Interviewer: The target is the agglutination protein from Moraxellaceae: MSALLHTGNLPTDIIAPLRTDFDSLTPSLYKDGSYRLRRYSKFTYNQDSQDIELIRGSQFVQSSELNKFQGDVVRQYDDVSDELLQTEGFLTIVDTFAKQGGLPNHATIEVHQMRIVSKDPAKPTITTPEGLHQDGFDRIGMFTVSRQDVEGGDLCAYQTNDPDSMLVRLPSETGVYCVMDDSKLWHYANELSTTGESGFWDLFVLTANMQ

The starting minibinder is: MLIRIESKDYPGVHLPEKKAIRLLKKVAEKIEENPDKELDEDYVSEVIDEAFPELLEEIAEEQ

Co-folded model of the target and the binder:
């Protein structure tokens, strides 16, 4: 991949139908489960045929090399819904990620479907508790689907693991996306604050390796 | 210290001042290469969308 990152904006009419699927997310039993609702799936994608094939029951494994406090962490989340897999919006997100990331024609992709919640304007939600980091993949993509009564969640990308090396800051407005080389850039999303009694940010995070 | 740019492919992206200056120089050069082209918002957006990936590639090569 010759570029560090790509951004863009997906049309509202293909994004809007996705909002109701996020309403069916439920809290997990993990420590962050009341404010970071999540489904997780692994699937294969073929760019020529545009076929998404879900690998059901996959577990999310977080590398101990990148999380030195906990060792390898395994978490179980429900798969994304069958209804989501049939949407033009989700296909567009997957295809955009594959193309902008320069993925092989046939690639394995992981997706995190998340609702990040802020319930108290005096207590912002920490979206990235590990701070400035890499996730251990060749490519990562963040795609904002919707926001309600929130500020923040800006994607901040850096040339090194040093706050002084900022490359870009990107507000995560509805339809905005960023695809980046996670092997070369460091990143985090800033805090999420509600502007009302509560609010949320709906997004997909996609990851892949080039092999 | 951060400069906000706006284009179709880079909506609301904020850059540090020195990187923003480099981007603006590339944009100006491309516009001057096409002096008969009418300068409007859509054309400037297209030029930014061409120039910014070139800047990112230069930055990657500098590392």
């Amino acid at each position: 991949m010759s570029a560090l990152l790509h951004t863009g904006n997906l049309p509202t009419d293909i994004i809007a139908p996705l909002r109701t699927d996020f309403d069916s997310l439920t809290p997990s039993l993990y420590k962050d489960g009341s404010y970071r609702l999540r489904r997780y799936s692994k699937f294969t994608y073929n760019q020529d045929s545009q076929d998404i094939e879900l690998i059901r029951g996959s577990q999310f494994v977080q590398s101990s090399e990148l999380n030195k406090f906990q060792g390898d962490v395994v978490r179980q989340y429900d798969d994304v819904s069958d209804e989501l897999l049939q949407t033009e919006g989700f296909l567009t997100i997957v295809d955009t990620f594959a193309k902008q990331g320069g993925l092989p024609n046939h690639a394995t992709i992981e997706v995190h479907q998340m609702r990040i919640v802020s319930k108290d304007p005096a207590k912002p939600t920490i979206t990235t508790p590990e701070g400035l980091h890499q996730d251990g993949f060749d490519r990562i993509g963040m795609f904002t689907v919707s926001r309600q009564d929130v500020e923040g969640g800006d994607l901040c990308a850096y040339q090194t693991n040093d706050p002084d090396s900022m490359l870009v800051r990107l507000p995560s407005e509805t339809g905005v996306y960023c695809v980046m080389d996670d092997s070369k850039l460091w990143h985090y999303a800033n805090e999420l604050s509600t502007t009302g009694e509560s609010g949320f940010w709906d997004l997909f995070v996609l990851t892949a390796n080039m092999q | 210290m951060l400069i906000r740019i706006e284009s179709k492919d880079y909506p609301g992206v904020h850059l540090p001042e020195k990187k923003a200056i480099r981007l603006l120089k590339k944009v100006a050069e491309k516009i001057e290469e096409n002096p008969d082209k009418e300068l409007d918002e859509d054309y400037v957006s297209e030029v930014i969308d061409e120039a910014f990936p070139e800047l990112l590639e230069e930055i990657a090569e500098e590392q």

Designer: Every structure and outcome here is a computed prediction, not a measurement.

Interviewer: The first candidate changes binder Asp9 to Gln, Pro11 to Leu, Gly12 to Phe and His14 to Glu. The original residues meet target Thr7, Gly8 and Arg169 through Pro171. Is the interaction likely to be reinforced?

Designer: No, likely severely undermined, with no reliable placement on the target. Bulk or charge may disrupt the binder strand that pairs with target Arg169, but no single change can be blamed.

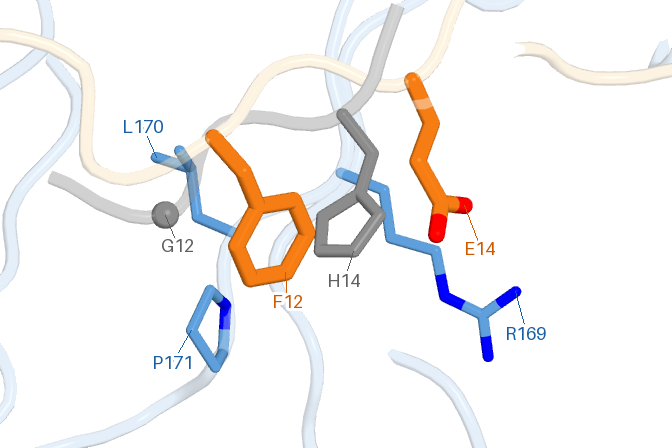
Binder His14 to Glu and Gly12 to Phe, old side chains gray and new orange, with target Arg169, Leu170 and Pro171 in blue. In every panel, a dashed line is a polar contact in that particular model; only those that persist from model to model count as bonds in the text.

Interviewer: Binder Lys19, in the first helix, hydrogen-bonds to target Gln159 and rests against Leu167. Would Lys19 to Phe raise or lower predicted binding?

Designer: Probably neither. The ring touches both residues, so its nonpolar contact may offset the lost hydrogen bond.

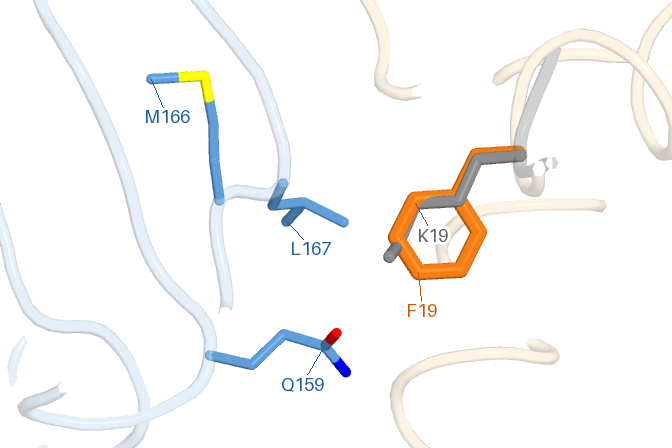
Binder Lys19 to Phe, with target Gln159, Met166 and Leu167.

Interviewer: How would the binder fare with Asp9 to Asn, His14 to Leu, Leu39 to Asp and Glu61 to Lys? Asp9 hydrogen-bonds through its backbone to target Thr7. His14 pairs backbones with target Arg169 and touches it and Pro171. The others make no steady contact.

Designer: Likely far better, and this becomes the current lead. Both backbone bonds persist, while binder Pro11 gains target Asn9 and binder Glu57 gains target Ala3. Leucine may suit target Pro171 and the nonpolar stem of Arg169, though its contribution isn't isolated.

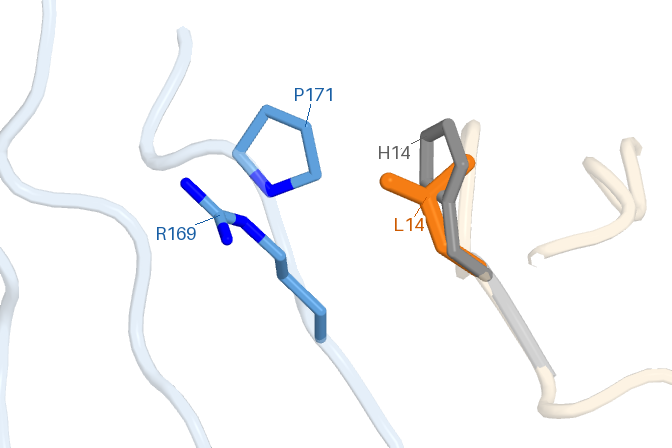
Binder His14 to Leu, with target Arg169 and Pro171.

Interviewer: Binder Tyr10 grazes target Thr7, while Leu14, Leu15 and Lys19 line target Gln159, Met166 through Arg169, and Pro171. Are Tyr10 to Ile, Leu14 to Glu, Leu15 to Gln and Lys19 to Ala likely to reinforce the interaction?

Designer: No, they probably weaken it greatly, and no dependable complex emerges. Replacing the strand's leucines with polar residues plausibly costs hydrophobic contact.

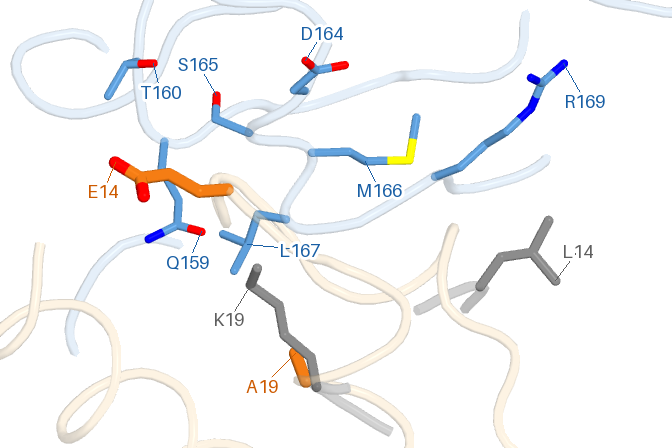
Binder Leu14 to Glu and Lys19 to Ala, overlaid on the earlier pose, with target Gln159, Met166, Leu167 and Arg169.

Interviewer: Would binder Asn9 to Asp, Asp39 to Leu, Glu50 to Gln and Lys61 to Glu raise or lower predicted binding? Only Asn9 has a steady partner, target Thr7.

Designer: Lower it sharply, most likely. That bond survives, but the binder's second helix loses contacts with target Ala3 and Leu4. Binder Leu14 remains, suggesting that the reversed changes contributed to the earlier gain, although Gln50 clouds the comparison.

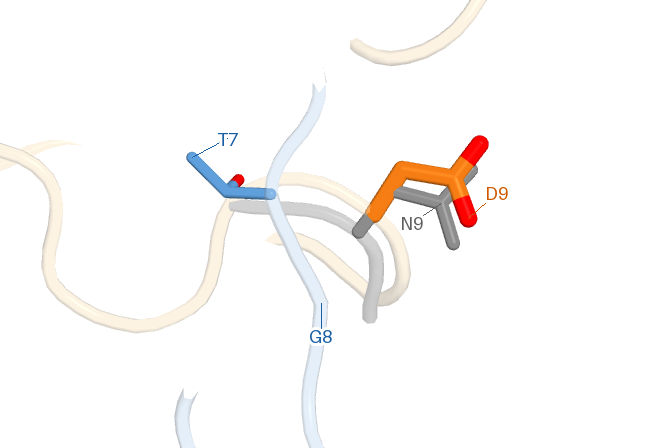
Binder Asn9 to Asp, with target Thr7 and Gly8.

Interviewer: Binder Pro53, in the second helix, has no lasting target contact. How would Pro53 to Asp fare?

Designer: Likely better, making this the current lead. Aspartate has no steady contact either, though binder Gln63 gains a hydrogen bond to target Gln159. Removing proline may steady the helix, an effect the contacts can't establish.

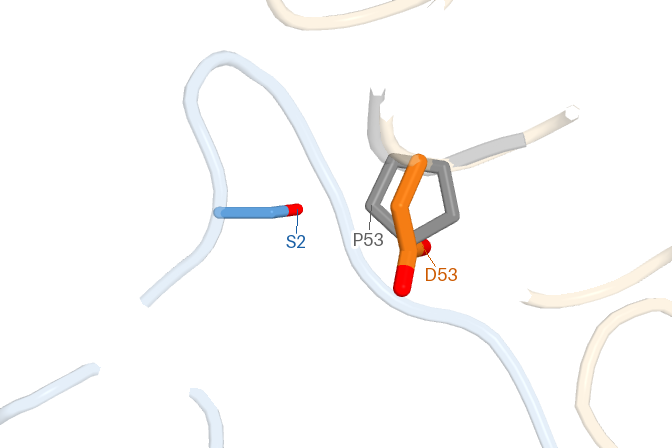
Binder Pro53 to Asp, with target Ser2.

Interviewer: Binder Leu14 lies against target Arg169 and Pro171. Is Leu14 to Val likely to strengthen the interaction?

Designer: No, it likely weakens it. The backbone pairing holds, but contact with target Pro171 disappears, presumably because valine is shorter.

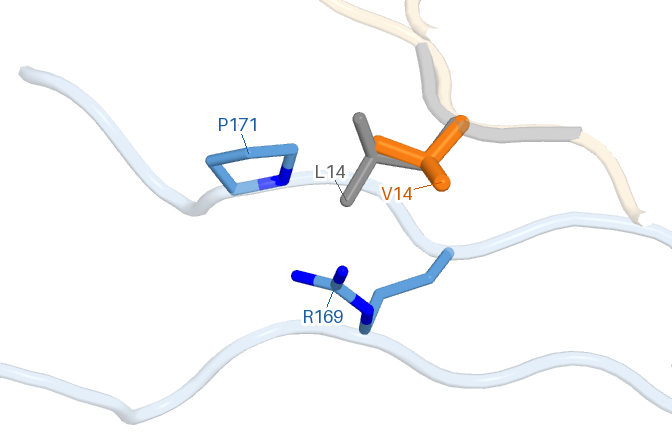
Binder Leu14 to Val, with target Arg169 and Pro171.

Interviewer: Binder Tyr10 only brushes target Leu5 and Thr7. Would Tyr10 to Ser raise or lower modelled binding?

Designer: Neither; predicted binding is about unchanged, so tyrosine stays. Serine grazes target Asn9, and gains and losses among neighboring contacts may cancel.

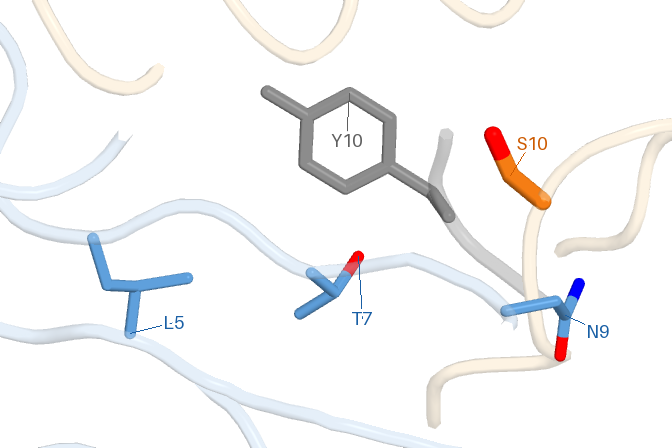
Binder Tyr10 to Ser, with target Leu5, Thr7 and Asn9.

Interviewer: Binder Leu15 lightly contacts target Leu167 and Val168. How would a candidate with Leu15 to Glu do?

Designer: Likely far worse, with no trustworthy bound arrangement. Despite leucine's light contact, a charge may be costly beside these hydrophobic residues or may disturb the binder's fold.

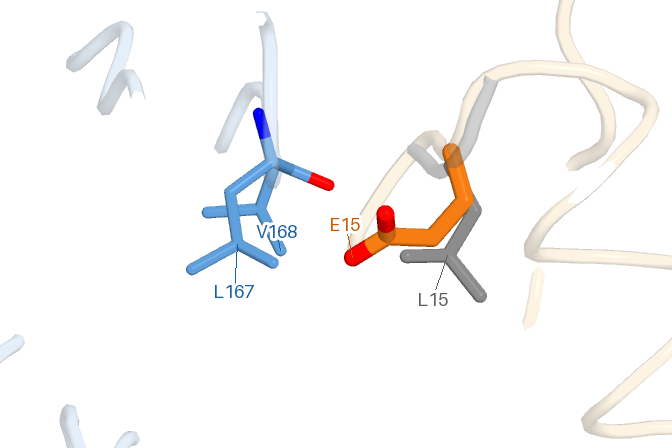
Binder Leu15 to Glu, overlaid on the earlier pose, with target Leu167 and Val168.

Interviewer: Are binder Leu2 to Val, Pro11 to Leu, Leu56 to Thr and Ile59 to Glu likely to reinforce the interaction? Leu2 touches target Arg169, and Pro11 meets target Thr7, Gly8 and Val176. The helical pair covers target Leu4, Leu5, Gln159 and Leu167.

Designer: No, a large loss is predicted, and the placement becomes uncertain. Polar side chains facing the target's leucines are one possible cause.

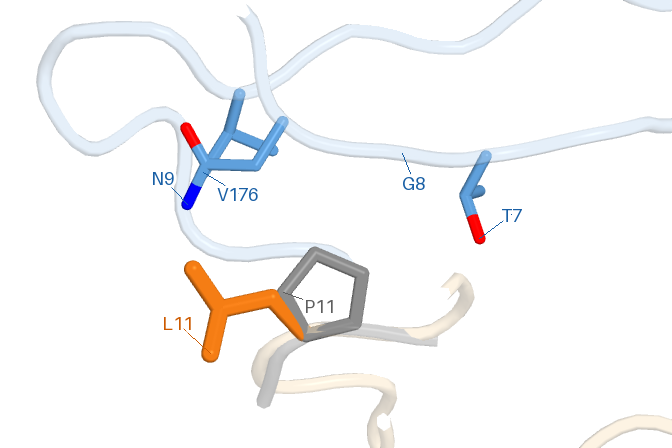
Binder Pro11 to Leu, overlaid on the earlier pose, with target Thr7, Gly8, Asn9 and Val176.

Interviewer: Would binder Asn9 to Ile, Val13 to His, Leu14 to Tyr and Gln63 to Asp raise or lower predicted binding? Their present target partners are, respectively, Thr7, Val168, Arg169 with Pro171, and Gln159.

Designer: Lower it greatly, most likely, with no convincing complex. The larger rings may crowd the paired strands, though any of these changes could contribute.

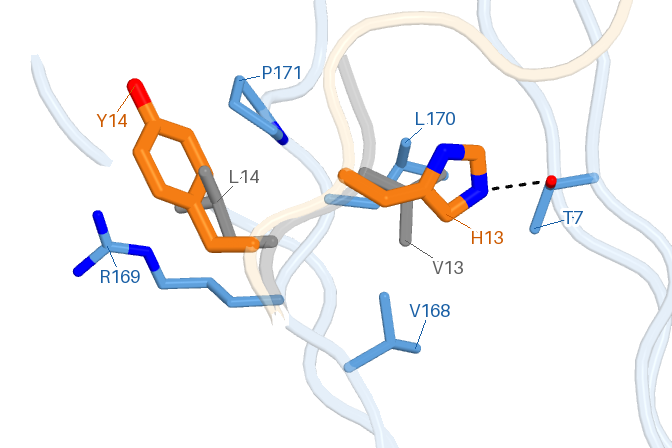
Binder Leu14 to Tyr and Val13 to His, with target Val168 through Pro171.

Interviewer: On the pairing strand, binder Pro16 rests against target Met166. How would Pro16 to Trp fare?

Designer: Likely much worse. Tryptophan keeps that contact and adds target Arg169, but binder Leu14 loses target Pro171, and binder Lys19 loses its bond to target Met166. The bulk may displace its neighbors.

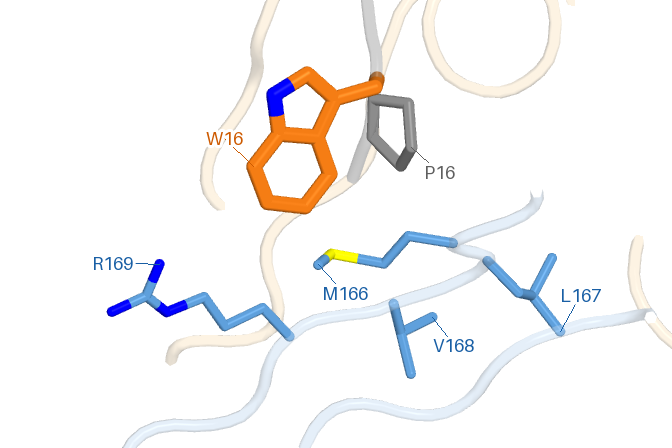
Binder Pro16 to Trp, with target Met166 through Arg169.

Interviewer: Are binder Tyr10 to Phe, Leu14 to Ile, Leu56 to Glu and Glu57 to Pro likely to strengthen the interaction? Tyr10 brushes target Leu5 and Thr7, Leu14 meets target Arg169 and Pro171, and the helical pair touches target Ala3, Leu5 and Leu167.

Designer: No, they likely weaken it severely, leaving no reliable placement. A charge against the target's leucines or a helix-breaking proline could be responsible.

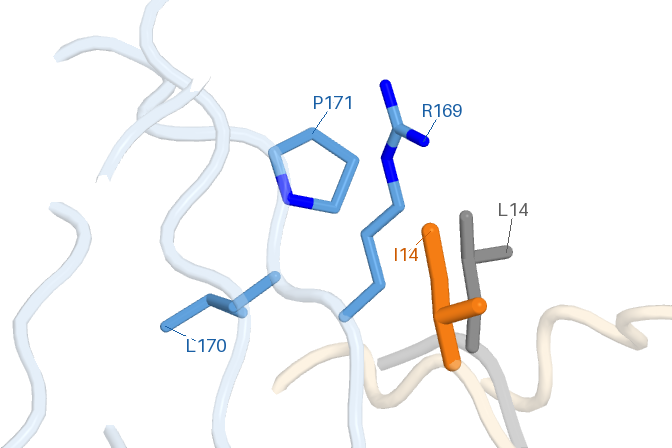
Binder Leu14 to Ile, overlaid on the earlier pose, with target Arg169, Leu170 and Pro171.

Interviewer: Binder Gly12 skims target Arg169 and Pro171. Would Gly12 to Tyr raise or lower predicted binding?

Designer: Lower it steeply, most likely. Tyrosine reaches target Pro171, Glu173 and Val176, so the contacts don't explain the loss. Glycine may permit a backbone shape that tyrosine resists.

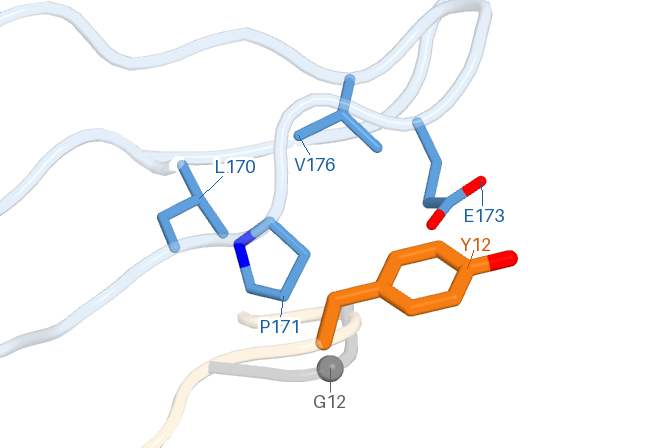
Binder Gly12 to Tyr, with target Leu170, Pro171, Glu173 and Val176.

Interviewer: How would the binder fare with Leu2 to Met, Asn9 to Arg, Tyr10 to Ser and Leu15 to Met? Leu2 touches target Arg169, Asn9 bonds to target Thr7, and the others graze target Leu5, Thr7, Leu167 and Val168.

Designer: Likely far worse. Binder Arg9 pairs backbones with target Asn9, and Ser10 bonds to target Thr7. But binder Pro11 loses target Gly8 and Val176, and Leu14 loses target Pro171, suggesting that the strand shifts.

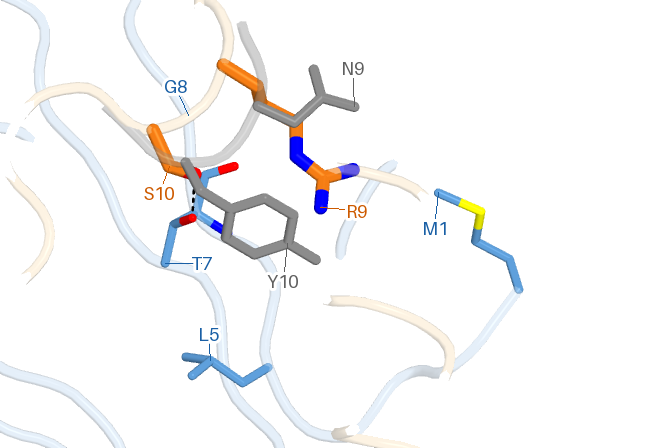
Binder Asn9 to Arg and Tyr10 to Ser, with target Met1, Leu5, Thr7 and Gly8.

Interviewer: In the current lead, binder Pro16 touches target Met166. Is Pro16 to Val likely to reinforce the interaction?

Designer: No, it likely undermines it. Valine pairs backbones with target Leu167, but its neighbors lose the same contacts as with tryptophan. Proline's rigidity may therefore matter, beyond its size.

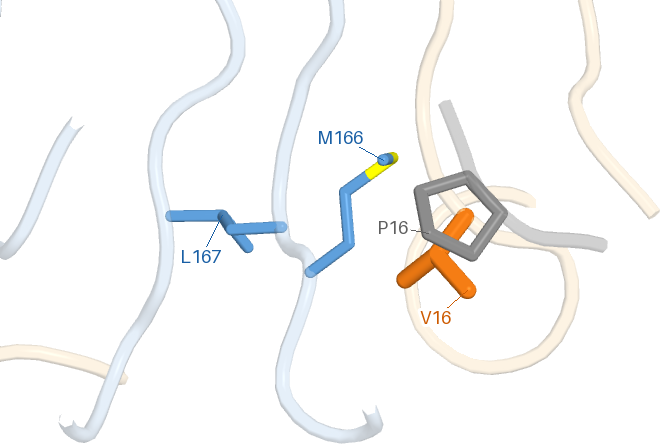
Binder Pro16 to Val, with target Met166 and Leu167.

Interviewer: Would binder Leu14 to Ala, Leu15 to Met, Lys19 to Gln and Ile59 to Val raise or lower modelled binding? Together, the original residues contact target Leu4, Gln159, Met166 through Arg169, and Pro171.

Designer: Lower it greatly, most likely. Val59 retains its partners and Met15 settles against target Val168, but Ala14 keeps only the backbone bond and Gln19 lacks lysine's hydrogen bonds. Those losses may dominate.

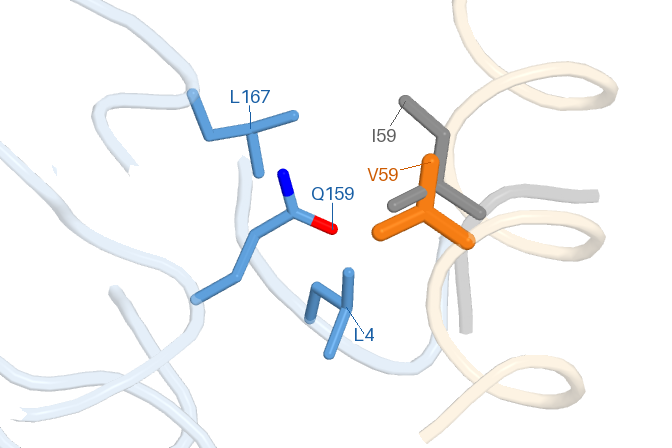
Binder Ile59 to Val, with target Leu4, Gln159 and Leu167.

Interviewer: Which design comes out best?

Designer: The binder carrying Asp9 to Asn, His14 to Leu, Leu39 to Asp, Pro53 to Asp and Glu61 to Lys. It is predicted to be far better than the start, with a confidently modelled interface: MLIRIESKNYPGVLLPEKKAIRLLKKVAEKIEENPDKEDDEDYVSEVIDEAFDELLEEIAKEQ

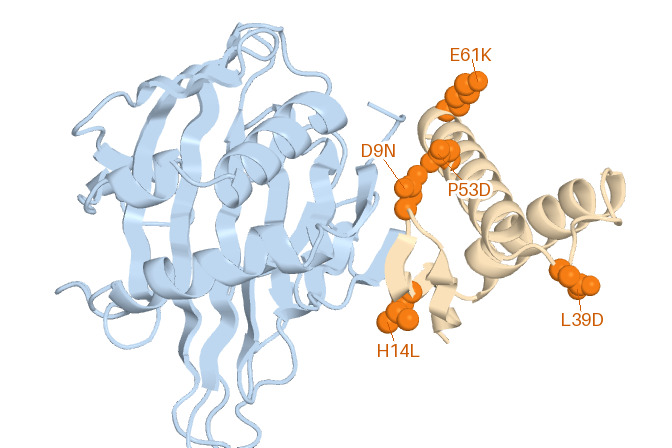
The final complex, target pale blue and binder pale orange, with side chains that differ from the start as orange spheres.

Interviewer: What does this target want from a binder?

Designer: The predictions favor a strand that pairs backbones with target Arg169. On the binder, that means Leu14 reaching target Pro171, flexible Gly12, nonpolar Leu15 and rigid Pro16. Binder Pro11 and Val13 add nonpolar contact, while Leu56, Ile59 and Ala60 cover target Leu4, Leu5 and Leu167, though none is changed alone. Binder Lys19 and Gln63 hydrogen-bond to target Gln159, with phenylalanine tolerated at 19.

The predictions disfavor a large ring at binder positions 12 or 16, a shorter side chain at 14 and a negative charge at 15. Positions without steady contact count too, since aspartate is favored over proline at 53 in the helix.